Side-chain replacements in a nanobody against the heme-degrading monooxygenase HmoA

The nanobody covered a surface of HmoA from Paracoccaceae where strands, helices and loops present aromatic and aliphatic side chains alongside several basic ones. All structures and effects described here were computed, and none was measured by experiment.

Target sequence: MYLTINRFRIKPGQEDTFEAIWTGRDSQLPKIKGFASFHLMRGESTAAHTIYLSHTMWHSREDFEAWTKSEAFRASHRGAGAHGDIYLGPPVLETYASVQTITA

Starting binder: QLQLVETGGGLVKPGGSLRLSCVVSGFTSSIYFMAWVRQAPGKELEWVSTINLNDGFPYYEDSVRGRFTISTDNAKNTLYLQMSSLKPEDTAVYYCARESPLVGGDSSLFAPWGQGTQVTVSS

The two are predicted to dock like this:
């Protein structure tokens, strides 16, 4: 299993705006080869920010990398974003390979 | 803070060539993609090209594929865009930006910095 996370820092008071943008979009993730699961996670809010994680599980690193090189990926990422006034900075990508997996 | 400085623009005739540079400085967390975006007068920002910093894999918008080459020089913390066979429709301000691969999304988040560099293609 391979985990990819985008970590977002959201300005205080912009949580509903962020959630509306990200939960209101149509996603083609279930159709992607090697996609396993997706969770948009909200952390505790502080005076400085609210952290969100896009938590995506892939069957393998190769499946994620193949997705990033696909026309489907590039077509969904053609939108050029202006500076986002709700973000405290660009999201940070983190990646992890599983060393143990235990399921219920 | 991440700082990006674009240079290398200018006036060039159709069919000409230019090489744009982007010097990256400041504190950077892990960066997966760097990109070039452009804005023509009265138009929205347009994605041009992206490079994966981990393996050097390049991506190109269809209209520039075969004419533009994206590359990096890690020793100089510099991103390049080699442009050839330039056309009047390539006229724009060019910006370099960090791009995040937004898994679970259907859009990209770019963050153009600085003033950009003007490219003008005219006879």
């Amino acid at each position: 299993m391979y985990l990819t996370i985008n970590r977002f820092r959201i300005k205080p008071g912009q949580e509903d705006t962020f959630e509306a943008i990200w939960t209101g979009r149509d996603s083609q993730l279930p159709k992607i080869k090697g996609f396993a699961s997706f969770h948009l996670m909200r952390g505790e809010s502080t005076a400085a920010h609210t952290i969100y994680l896009s938590h995506t599980m892939w069957h393998s690193r190769e499946d994620f990398e193949a997705w990033t090189k696909s026309e489907a990926f590039r077509a969904s990422h053609r939108g050029a974003g202006a500076h986002g006034d709700i973000y405290l900075g660009p999201p940070v990508l983190e990646t992890y390979a599983s060393v143990q997996t235990i399921t219920a | 803070q991440l700082q990006l400085v674009e240079t290398g623009g200018g006036l060039v005739k159709p069919g000409g060539s230019l090489r744009l540079s982007c010097v990256v400085s400041g504190f950077t967390s892990s960066i997966y993609f760097m990109a070039w975006v452009r804005q023509a007068p009265g138009k929205e920002l347009e994605w041009v090209s992206t490079i994966n910093l981990n393996d050097g894999f390049p991506y190109y918008e269809d209209s520039v594929r075969g004419r533009f080459t994206i590359s990096t020089d890690n020793a100089k913390n510099t991103l390049y865009l080699q442009m050839s066979s330039l056309k009047p429709e390539d006229t724009a301000v060019y910006y370099c930006a960090r791009e995040s691969p937004l898994v679970g999304g259907d859009s990209s988040l770019f963050a153009p910095w600085g003033q950009g560099t003007q490219v003008t293609v005219s006879s």

Residues are numbered sequentially along each chain, without an antibody scheme. Each mutant was made from and compared with the incumbent, the best binder up to that point.

The first mutant was F33S+V103T+S107R+A111G. Binder F33 had rested on target F73, V103 on target T56, F64 and W67, and S107 had shared a backbone hydrogen bond with target S76; A111 had no steady partner. The direction of predicted binding was downward, and the starting design was kept. No reliable pose emerged, so contacts could not explain the loss.

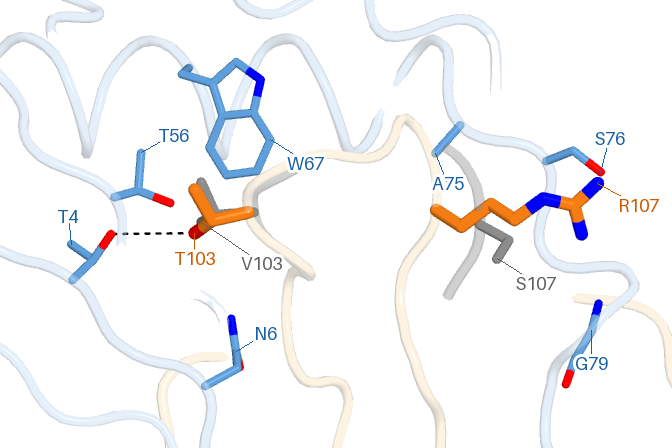
V103T and S107R near target T56, W67 and S76, with old side chains gray, new ones orange and target residues blue. Dashes in these pictures mark polar contacts in a single prediction; the text follows the consensus of the predictions, so the two can differ.

D106N+A111T changed a CDR3 aspartate lying against target R25, along with the unengaged alanine. When these entered the binder, predicted affinity held, and the incumbent stayed. N106 still met target R25 and T111 only grazed target P90, suggesting that the negative charge contributed little.

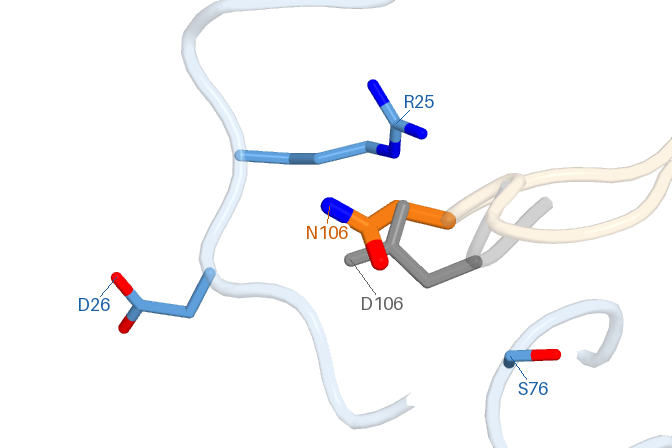
D106N beside target R25, D26 and S76.

P101I replaced a CDR3 proline that touched target F73 and L93 and hydrogen-bonded through its backbone to target N6. It was an upgrade to modelled binding and was carried forward. I101 kept those contacts and added target F64 and W67, probably filling the aromatic pocket more completely.

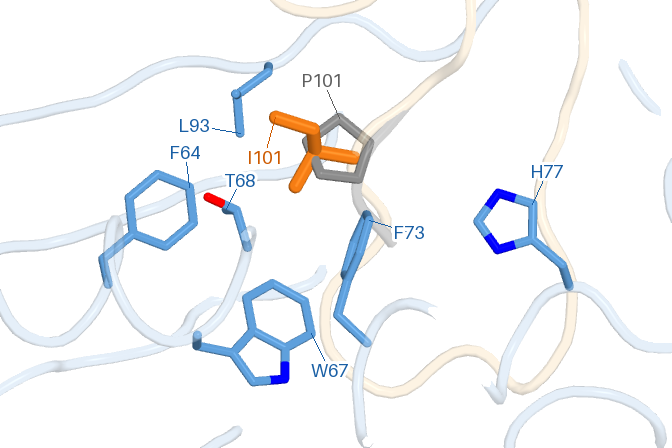
P101I among target F64, W67, F73 and L93.

S100A+S108A removed two CDR3 hydroxyls. S100 had brushed target P91, while S108 lay on target H77 and shared a backbone bond with target G81. For predicted binding, the pair was inconsequential and was not retained. A100 settled against target P91 and A108 kept its packing but lost the backbone bond, changes that may have offset each other.

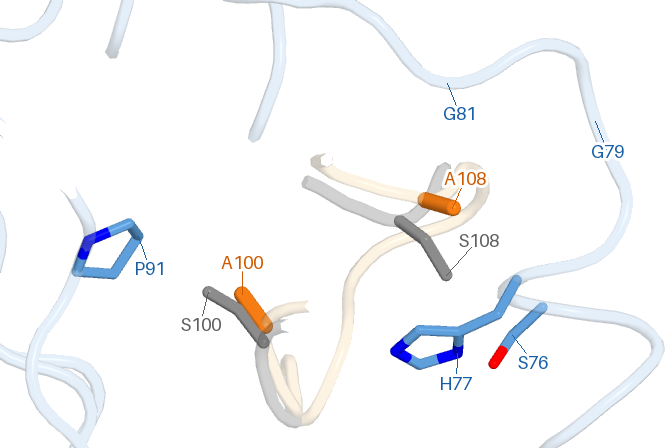
S100A and S108A near target H77, G81 and P91.

In V103I+A111Y, the original valine had contacted target L29, T56, W58 and W67 and bonded to target N6, while the alanine scarcely reached target P90. After these replacements, computed affinity was higher, and the mutant became the incumbent. I103 met target T4, T56, F64 and W67 and added a backbone bond to target S54; Y111 covered target G89 and P90. Either larger side chain could have helped by burying more surface.

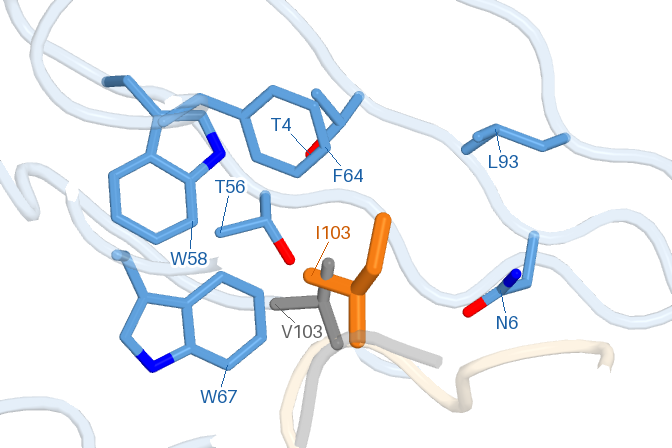
V103I among target T4, T56, F64 and W67.

S107E replaced a serine whose backbone bonded to target S76 and H77. Predicted binding moved downward, and the mutant was dropped. E107 kept the first bond and leaned on target G79, but lost the bond to target H77, a possible cost in this version of the loop.

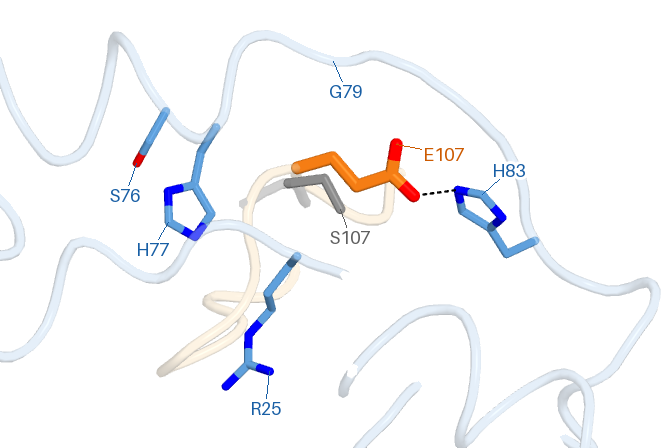
S107E near target S76, H77 and G79.

S100A was then tested alone, with the serine now resting on target P91. When it entered the binder, expected affinity fell, so serine stayed. A100 kept that contact, but binder L45, W47 and L102 lost interactions with target A80, R78 and H77, respectively. The effect seemed indirect and dependent on context, since the earlier pairing with S108A had been neutral.

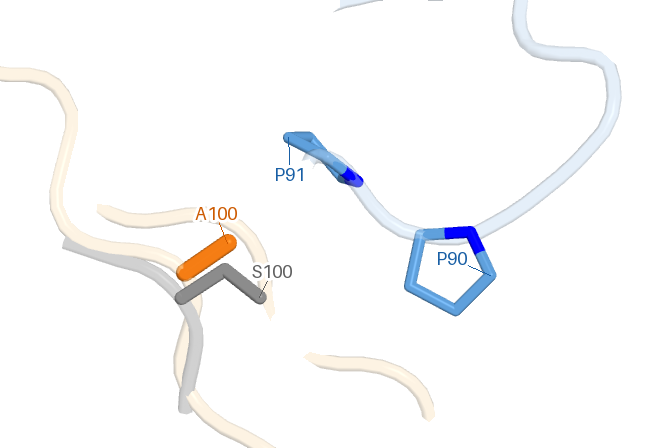
S100A beside target P90 and P91.

G104Y put a ring on a CDR3 glycine that had lightly touched target W22, L29 and F38. It was a large downgrade to predicted binding and was discarded. Y104 pressed against those residues and target R25 and S27, but binder I103 lost its contact with target T4 and its bond to target S54. The added bulk may have unseated its neighbor.

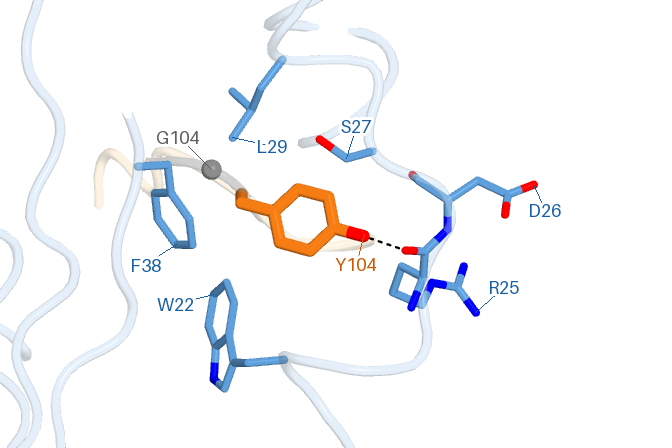
G104Y among target W22, R25, L29 and F38.

F57E+Y59W+I103S+Y111Q spanned CDR2 and CDR3. F57 had rested on target K69, Y59 on target T68 and R74, I103 in the pocket around target W67, and Y111 on target G89 and P90. For modelled binding, the set was harmful and was not kept. E57 and Q111 made only glancing contacts, W59 lacked the tyrosine's bond to target T68, and S103 hydrogen-bonded to target T4 and T56 but left the aromatic rings. Lost nonpolar packing was a plausible cause, though no replacement was isolated.

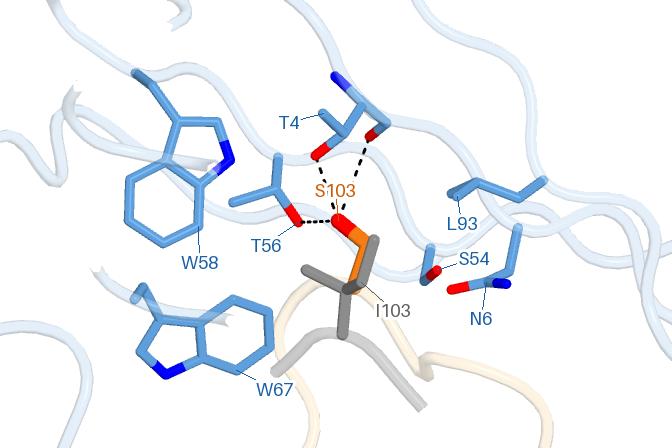
I103S near target T4, N6, S54 and T56.

Y32F+E99V+G105L+S107E came next. Y32 had touched target L93, E99 formed a salt bridge with target R74, G105 skimmed target W22, R25 and H77, and S107 bonded to target S76 and H77. After these replacements, predicted affinity was higher, and all four were carried forward. L105 lay across target I21, W22 and R25, F32 stayed on target L93, V99 brushed target H77, and E107 met target G79. The leucine's nonpolar packing may have outweighed the lost polar bonds, but credit could not be assigned, and S107E alone had been unfavorable.

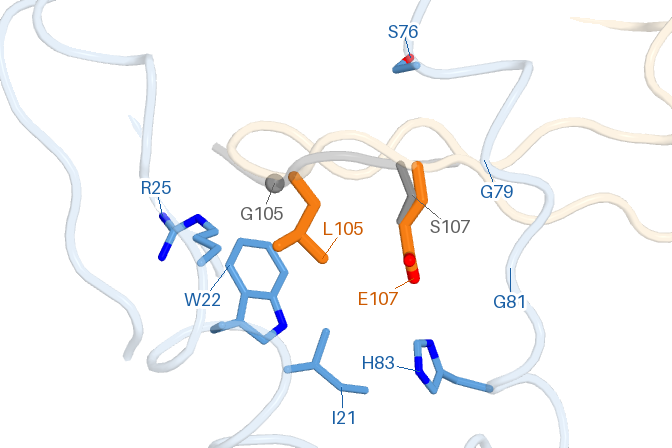
G105L and S107E near target I21, W22, R25 and G79.

L105W enlarged the leucine spanning target I21, W22 and R25. The direction of computed binding was downward, and leucine remained. W105 kept the latter two contacts but lost target I21, while binder I103 left target T4. The rigid ring probably fitted this patch less well.

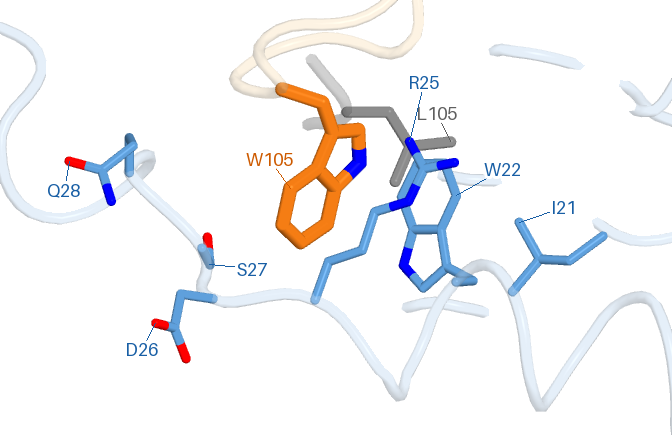
L105W beside target I21, W22 and R25.

I103F replaced the isoleucine that touched target T4, T56 and W67 and bonded to target N6. With phenylalanine in the binder, predicted affinity held, leaving the incumbent in place. F103 also reached target F38, W58, F64 and L93 but gave up the backbone bond, which may have cancelled the benefit of wider packing.

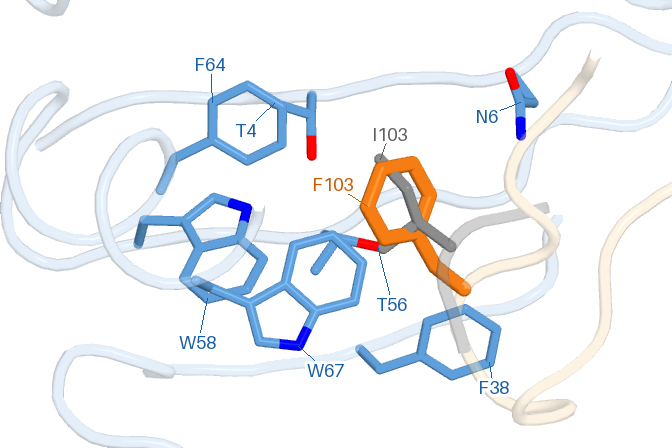
I103F among target N6, F38, W58, F64 and W67.

G104L altered the glycine, whose backbone now bonded to target R25. It was a downgrade to expected binding and was set aside. L104 contacted target W22, L29 and F38, but the bond disappeared and binder I103 again lost target T4, consistent with a displaced loop.

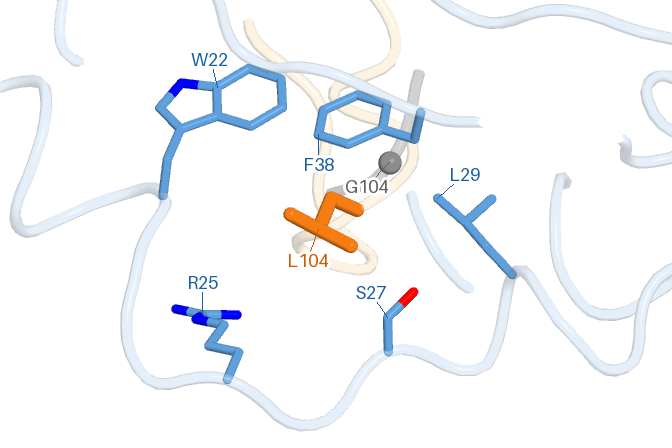
G104L among target W22, R25, L29 and F38.

G104V placed a smaller, branched side chain on the same glycine bonded to target R25. For predicted binding, it was very harmful, and glycine stayed. V104 packed much as leucine had and bonded to target S27, but binder I103 lost target T4, N6 and T56. Size alone did not explain the series; the loop may need glycine's backbone freedom.

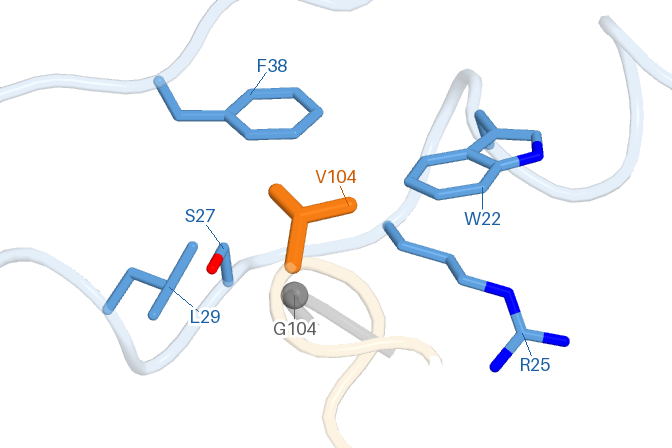
G104V among target W22, S27, L29 and F38.

S30N+G56D+V99L+I103V involved all three CDRs. S30 had grazed target L93 and V99 target H77, G56 had no stable partner, and I103 sat against target T4, T56 and W67. After these replacements, modelled affinity was lower, and the incumbent stood. N30 brushed target V92, D56 remained free, L99 rested on target H77, and V103 no longer reached target T4. The shorter pocket residue was a possible cause, though it was not tested alone.

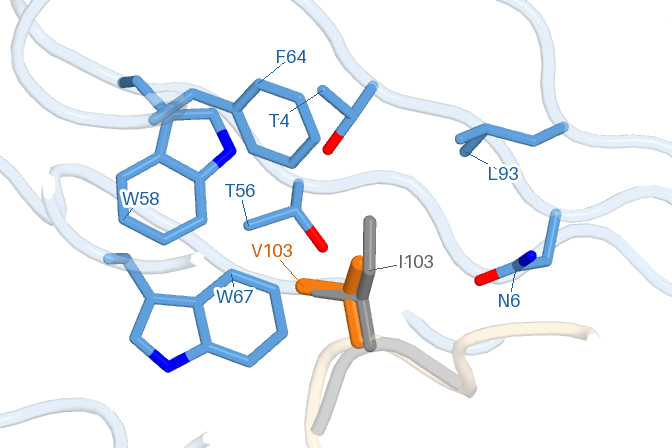
I103V near target T4, N6, T56 and W67.

D106H replaced an aspartate in faint contact with target S76 and G79. Predicted binding moved in neither direction, and aspartate was retained. H106 lay against target Q28, apparently a peripheral contact of little value.

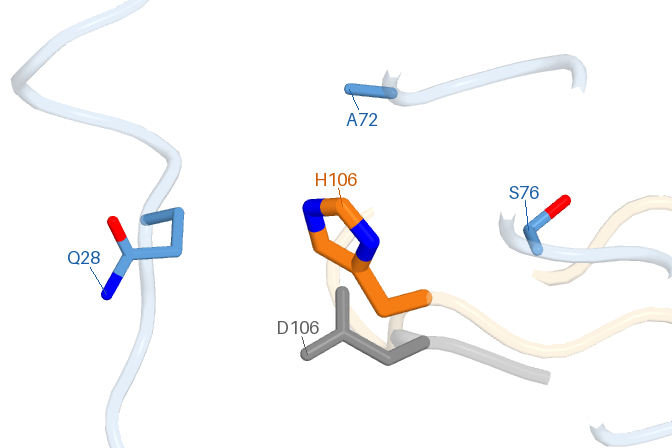
D106H near target Q28, A72 and S76.

In F32R+F33G+G104K+L109I, the two CDR1 rings had covered target L93 and F73, G104 had bonded to target R25, and L109 had rested on target Y87 and P91. When these replacements entered the binder, predicted affinity fell sharply, and they were rejected. No dependable pose was available to explain the result, although it agreed with the other losses of G104.

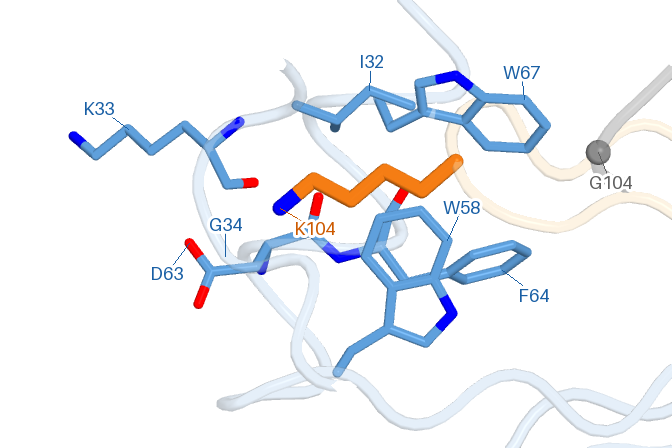
G104K laid onto the incumbent's pose, near target I32, K33, W58 and F64.

The best design overall carried Y32F+E99V+P101I+V103I+G105L+S107E+A111Y. Its predicted binding was far better than that of the start, and its interface was modelled with moderate confidence.

Final binder: QLQLVETGGGLVKPGGSLRLSCVVSGFTSSIFFMAWVRQAPGKELEWVSTINLNDGFPYYEDSVRGRFTISTDNAKNTLYLQMSSLKPEDTAVYYCARVSILIGLDESLFYPWGQGTQVTVSS

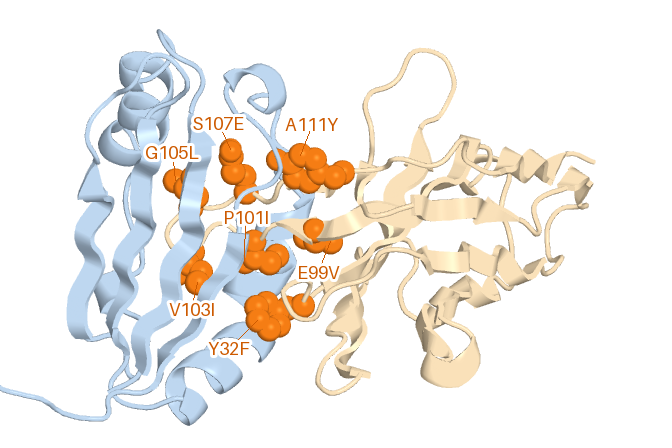
The whole final complex, with the target pale blue, the binder pale orange and side chains that differ from the start as orange spheres.

The predictions favored a binder that engages HmoA mainly through a hydrophobic CDR3. Isoleucine at 101, beside target F73, was the only gain isolated to one replacement. Isoleucine or phenylalanine suited position 103, in the pocket around target T56 and W67. Leucine at 105 on target I21 and W22, and tyrosine at 111 on target P90, each arrived in a favorable combination. Binder L102, L109 and F110 and the CDR1 rings extended the packing, while binder D55 and D62 paired with target K69, R74 and R78, although their separate contributions were untested.

Binder position 106 tolerated change. The predictions favored keeping glycine at 104 and serine at 100, and avoiding tryptophan at 105 and combinations that put a small polar residue at 103. Extra contacts did not improve predicted binding when they came at the expense of the fit of binder I103.